Scientist: What surface does this minibinder cover on its target, an IrrE N-terminal-like domain-containing protein from Eubacteriales?

The target is: MSKYESLLEEAVQNGIYVLENIDFESKSKGLINGDVIGLSANLKTEAERACTLAEELGHHKLNCGNILNQKDDTNRKQEKKARLWAYKKMITLDKLIDACLNGCQNRYEIAEYLDVTEEFLQDAIDSYRSKFGKTCYKGNYLITFEPALAVHKLVWLQAE

The starting binder is: SEEAEKLIKALMRKSVISKIYAAYGKLKGLGEKEEKKAWKQIVDEATKESREELAPIVKALRQ

Here is the predicted structure of the unmutated complex.
């Protein structure tokens, strides 16, 4: 099951209606109104659709009485919060580790493995770098975000 | 019941989607601002019409 198909299933479970291949003649990739999301016919790959749908689901989540203070938020802050929600949804630290353990050696391979665009992947990595700094630990792994994403299994001396 | 609520959601989803596709041509030839307004209007009307059409069925299922 692709990531896009998984997100569609999740949308249905949450009462969200996703309409595919809408002929938006503008540059809009997706539009949301209430529980309805329209995805542009100009999205060419399932990775593009998945990333766009995740962002729209982020907007939906924010509108449904989320943790955001909408009285204090600008449109730019709301867009940033929706994108952050999408990054956490699509690309967890565990998924980055898993991709590297499955032999992905560069950003293109990781993006393919995760069913996301390279641009979305890089934006997510940049978001994690901003949050955690150059490195972070997850379980028995060290993740570095700079100069490029890398994952190292921590080899401990024998635990007794 | 939980089964009744699942069926209500499925019926609403099918009805709303069908009505939006029927109104699809209203998006043609619009600039970005007008396109967003048309999308909002299409969605709002489809939702309203679907709720009105399904109201008797929803009431029966919630008994």
């Amino acid at each position: 099951m692709s990531k896009y198909e998984s997100l569609l299933e999740e949308a249905v479970q949450n009462g969200i209606y996703v309409l595919e291949n809408i002929d938006f003649e503008s540059k809009s990739k997706g539009l949301i109104n209430g529980d309805v999301i329209g995805l542009s016919a100009n999205l060419k790959t399932e990775a593009e659709r998945a990333c766009t749908l995740a962002e729209e689901l982020g907007h939906h989540k924010l509108n449904c009485g989320n943790i955001l203070n909408q009285k204090d938020d600008t449109n730019r802050k709301q867009e940033k919060k929706a994108r952050l929600w999408a990054y956490k949804k699509m690309i967890t630290l565990d998924k980055l580790i898993d991709a590297c353990l499955n032999g992905c050696q560069n950003r293109y391979e990781i993006a393919e493995y995760l069913d996301v665009t390279e641009e979305f992947l890089q934006d997510a990595i940049d978001s994690y770098r901003s949050k955690f700094g150059k490195t972070c630990y997850k379980g028995n792994y060290l993740i570095t975000f700079e100069p490029a994403l890398a994952v190292h299994k921590l080899v401990w001396l024998q635990a007794e | 019941s939980e089964e009744a609520e699942k069926l209500i959601k499925a019926l609403m989803r099918k009805s709303v989607i069908s009505k939006i596709y029927a109104a699809y041509g209203k998006l043609k030839g619009l600039g970005e601002k007008e396109e967003k307004k048309a999308w909002k209007q299409i969605v709002d009307e489809a939702t309203k019409e679907s709720r009105e059409e399904l109201a008797p069925i929803v009431k029966a299922l919630r008994q």

Colleague: It covers several strands bearing hydrophobic side chains and an adjoining loop that mixes acidic and nonpolar residues. Two binder helices and their connecting loop lie against this surface. All the structures and binding effects here are computed, not measured. Each mutant is compared with its parent, the best design up to that point.

Scientist: What does I17T do in the first helix?

Colleague: Binder I17 rests against target Y17 and L19. The mutant is a better predicted binder and becomes the parent. Threonine, smaller and more polar, touches the same residues, so the contacts don't explain the gain.

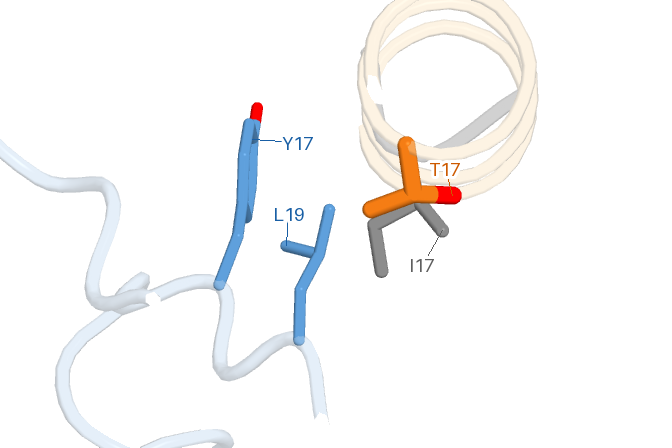
I17T beside target Y17 and L19, with the old side chain gray, the new one orange and target residues blue. In every panel, a dashed line is a polar contact in that particular model; the description keeps to bonds found in a majority of the models.

Scientist: And V16Y, next door?

Colleague: Binder V16 also leans on target Y17. This mutant ranks far worse and cannot be placed reliably on the target. A large ring probably doesn't fit where the compact valine sits.

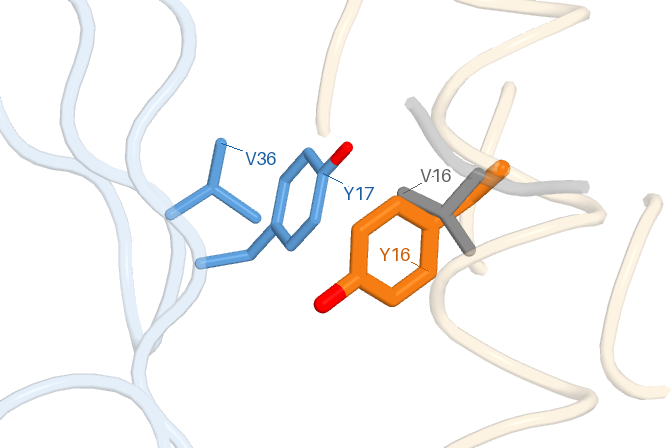
V16Y with target Y17 and V36.

Scientist: What about Y21Q together with E45Q?

Colleague: Binder Y21, in the first helix, touches target L19 and I22 and hydrogen-bonds to the E20 backbone. Binder E45, in the second, makes no lasting contact. The pair comes out ahead in the prediction, and both changes stay. Q21 keeps only the L19 contact, Q45 stays unengaged, and binder Y24 stops resting on target D23. The tyrosine seems dispensable, but neither change can be credited alone.

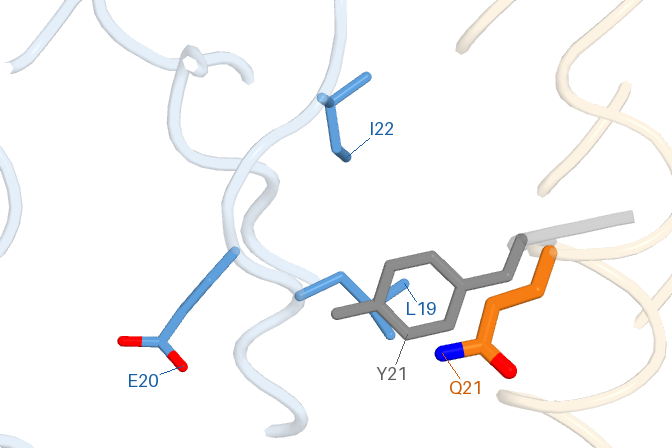
Y21Q near target L19, E20 and I22.

Scientist: How do G29N and K36L fare together?

Colleague: G29, in the binder's loop, hydrogen-bonds through its backbone to target E25, while K36 in the second helix touches target L31. The mutant is a far poorer predicted binder. Both contacts survive, but binder V16 and T17 lose target Y17, and T17 also loses L19. The first helix may shift, though either change could be responsible.

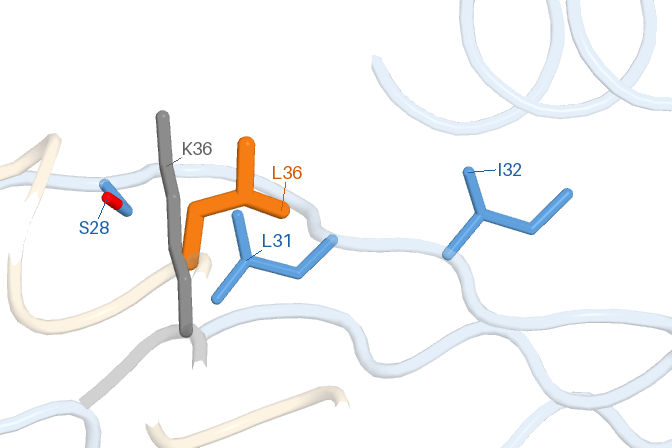
K36L with target S28, L31 and I32.

Scientist: What happens with V16F?

Colleague: The binder valine against target Y17 is replaced again, and the result ranks far worse, with no dependable placement. Phenylalanine lacks tyrosine's hydroxyl, so ring bulk is the likely problem in both mutants.

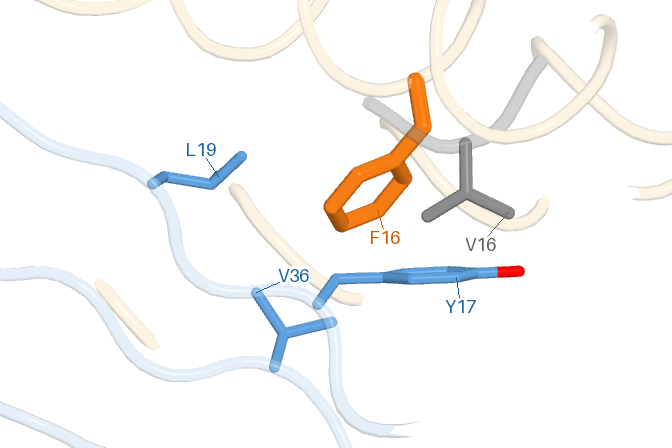
V16F beside target Y17, L19 and V36.

Scientist: And D44V in the second helix?

Colleague: Binder D44 hydrogen-bonds to target N33. The change is computed to be strongly unfavorable, leaving the binder's position uncertain. Valine's side chain cannot form that bond, which may help anchor this part of the helix.

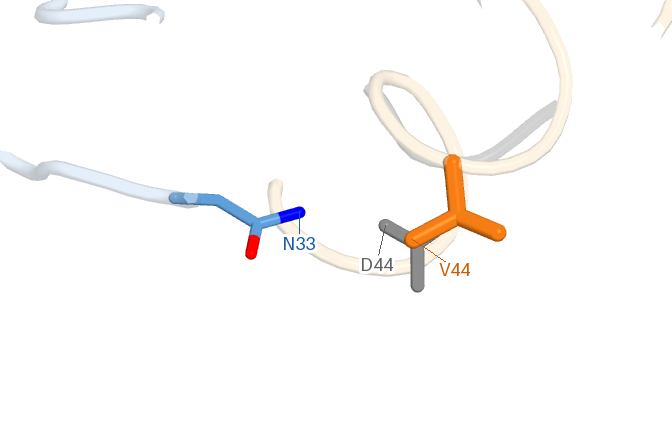
D44V laid onto the parent's pose, beside target N33.

Scientist: What does R13Q do?

Colleague: In the parent, R13 in the first helix lies against target Y17 and hydrogen-bonds to the I16 backbone. The mutant comes out behind in the prediction. Glutamine still touches Y17 but bonds to the target's V18 backbone instead, while binder V16 and T17 lose their strand contacts. The shorter side chain may seat the helix differently.

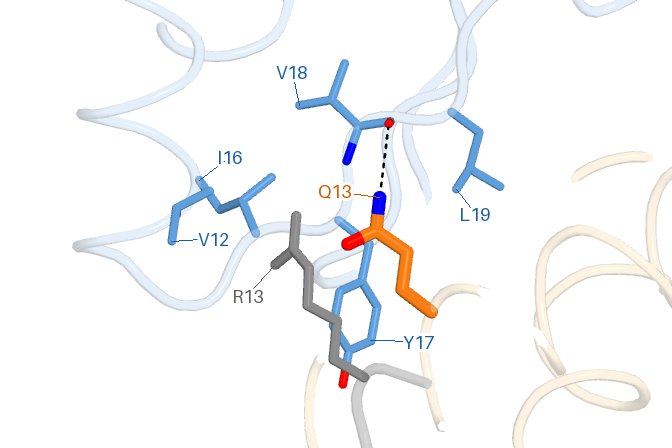
R13Q with target I16, Y17 and V18.

Scientist: Suppose T17V is combined with D44L?

Colleague: Binder T17 touches target Y17 and L19, and D44 bonds to target N33. This mutant ranks far worse, with no trustworthy arrangement of the complex. Given D44V, losing the hydrogen bond is a plausible cause, though T17V isn't examined separately.

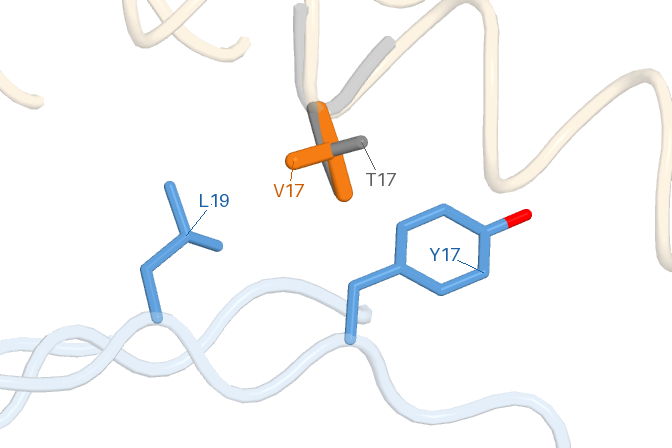
T17V next to target Y17 and L19.

Scientist: How about E35S?

Colleague: Binder E35, in the second helix, rests on target F24 and hydrogen-bonds to S26 and to the backbone of E25 and S26. The mutant is a much poorer predicted binder whose placement is unresolved. Serine is probably too short to supply either the packing or those bonds.

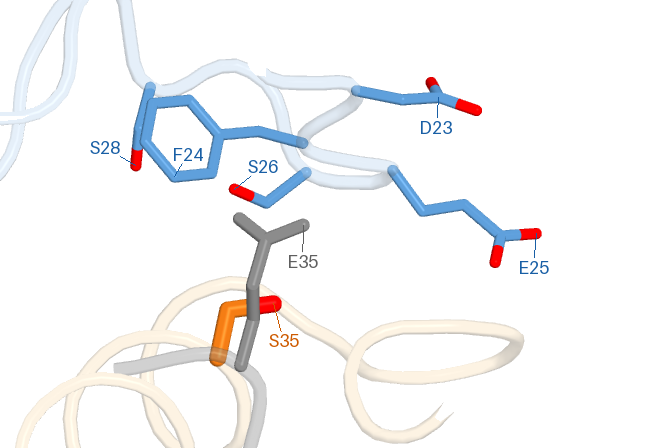
E35S with target F24, E25 and S26.

Scientist: And W39F, one turn along?

Colleague: Binder W39 spreads across target I22, F24, L31, V36 and G38. The change is computed to be unfavorable. Phenylalanine picks up target I32 and N33 but loses I22 and V36, and binder T17, I20 and L27 shed contacts too. The larger indole likely fills this hydrophobic patch better.

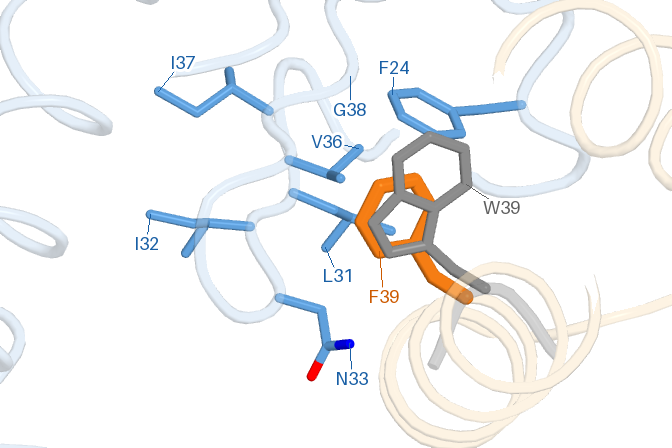
W39F among target F24, L31, I32, N33, V36 and G38.

Scientist: What comes of G29N with E35Q?

Colleague: Both original residues hold the target's loop, G29 at target E25 and E35 along F24 to S26. The pair comes out far behind in the prediction, without a credible docked structure. Both mutants carrying G29N fare badly, so the binder's loop may need glycine's backbone freedom, but each has another change that could be to blame.

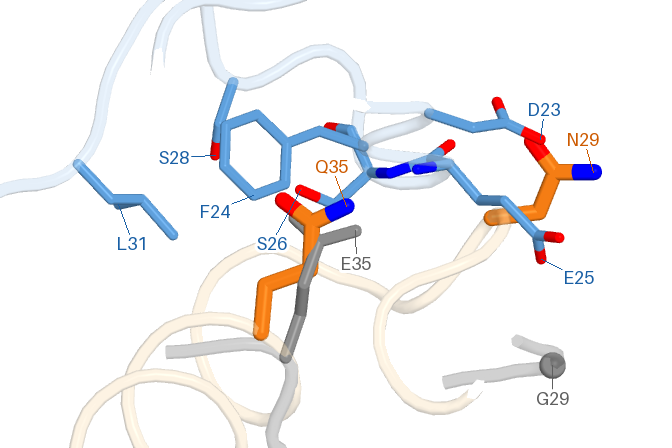
E35Q and G29N laid onto the parent's pose, near target F24, E25 and S26.

Scientist: What about L30F with E32A?

Colleague: L30 in the binder's loop only grazes target E25, and E32 in the second helix touches target S26. The mutant ranks far worse. The new residues make much the same contacts, and binder K28 gains a salt bridge to target D23. However, binder T17, L27 and W39 lose target Y17, F24 and V36, respectively. That scattered loss of packing may outweigh the gains.

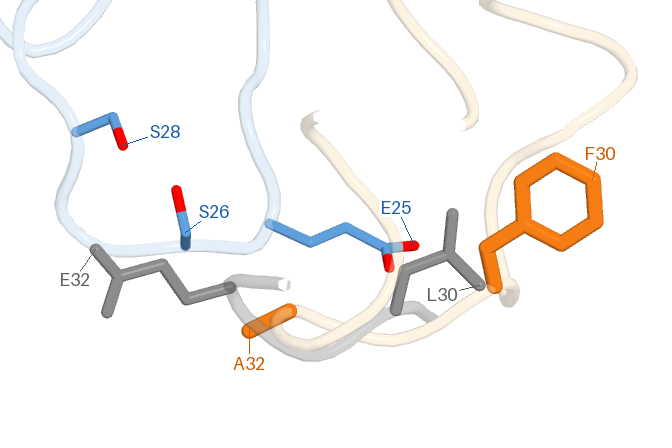
E32A and L30F with target E25, S26 and S28.

Scientist: And R13Y with K40Y?

Colleague: Binder R13 meets target Y17 and the I16 backbone. K40, in the second helix, touches target N33 and bonds to it through its own backbone. The combination is computed to be highly unfavorable. Y40 preserves the N33 contacts, but Y13 bonds to the target's V18 backbone, and binder V16, T17 and I20 lose contacts. The resemblance to R13Q suggests position 13 contributes, without clearing K40Y.

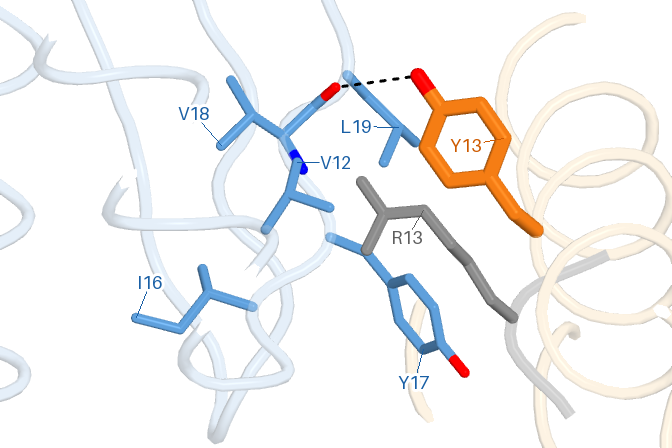
R13Y beside target I16, Y17 and V18.

Scientist: What does Y24Q do?

Colleague: Binder Y24, in the first helix, lies against target I22. The mutant is a better predicted binder and becomes the parent. Glutamine trades that contact for a hydrogen bond to the target's D23 backbone. Binder T17 loses target Y17, and K40 loses its bond to target N33. A flexible amide may suit the loop's exposed backbone better than a ring does.

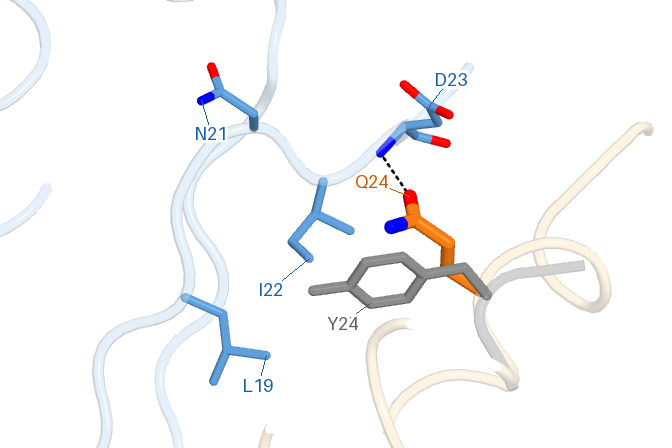
Y24Q near target N21, I22 and D23.

Scientist: How does R13H with K28E compare?

Colleague: Binder R13 still holds target I16 and Y17, while K28 in the binder's loop just brushes target E25. The mutant ranks worse. Histidine keeps the Y17 contact without the I16 bond, and E28 puts a negative charge near target E25. The lost bond, the repulsion or both could account for it.

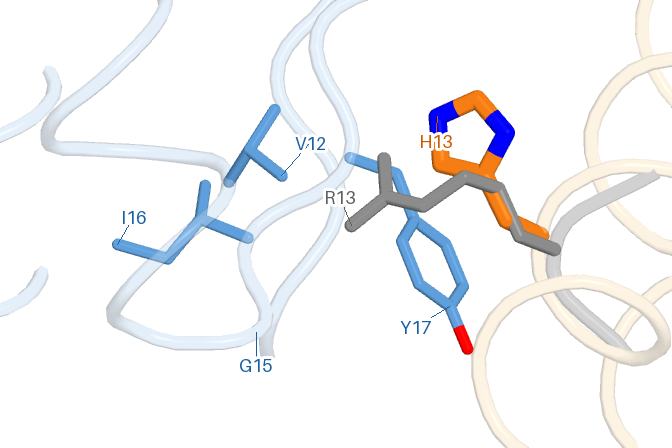
R13H with target G15, I16 and Y17.

Scientist: And K28R with E35L?

Colleague: Binder K28 has only that glancing contact with target E25, while E35 touches target F24 and hydrogen-bonds to E25 and S26. The pair comes out ahead in the prediction and is kept. R28 forms a salt bridge with target D23 and lies along E25. L35 gives up the hydrogen bonds and nestles against target F24, K27 and L31. Charge pairing and nonpolar packing, which serine at 35 could hardly offer, may both help, but their shares can't be separated.

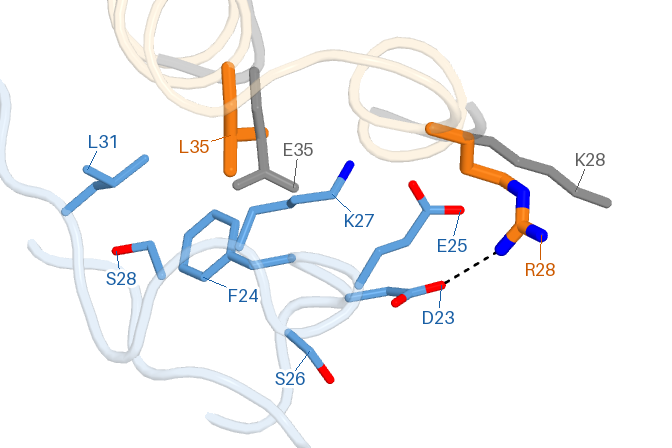
E35L and K28R with target D23, F24, E25, K27 and L31.

Scientist: Which design is best overall?

Colleague: That mutant, which ranks far better than the start and has a confidently predicted interface. It carries I17T, Y21Q, Y24Q, K28R, E35L and E45Q.

Its sequence is: SEEAEKLIKALMRKSVTSKIQAAQGKLRGLGEKELKKAWKQIVDQATKESREELAPIVKALRQ

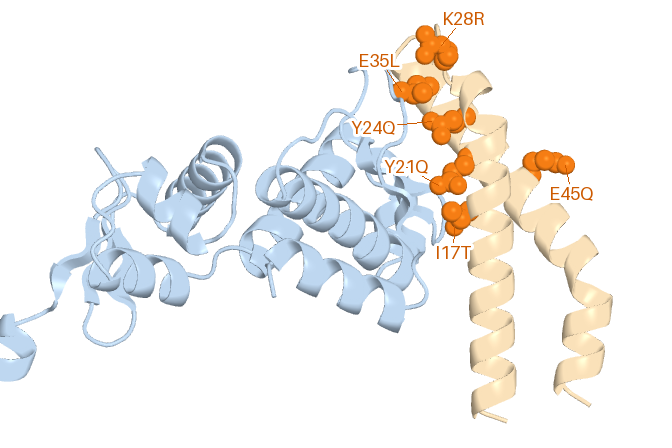
The whole final complex, with the target pale blue, the binder pale orange and side chains that differ from the start as orange spheres.

Scientist: So what does this target want from a binder?

Colleague: The predictions favor a hydrophobic center with polar anchors around it. At the center, binder position 39 prefers tryptophan over target F24, L31, I32 and G38, and position 35 seems to need enough length to reach F24, as leucine or glutamate has. Along the strands, they favor arginine at 13 for the target's I16 backbone, compact residues at 16 and 17 against target Y17 and L19, and aspartate at 44 for target N33. At the target's acidic loop, they favor glutamine at 24 for the D23 backbone and, alongside leucine at 35, arginine at 28.

They disfavor aromatic rings at binder position 16, serine at 35, a smaller ring at 39, nonpolar residues at 44 and the replacements tried for R13. Negative charge at 28 and asparagine in place of G29 also look worth avoiding, though that evidence comes only from paired changes.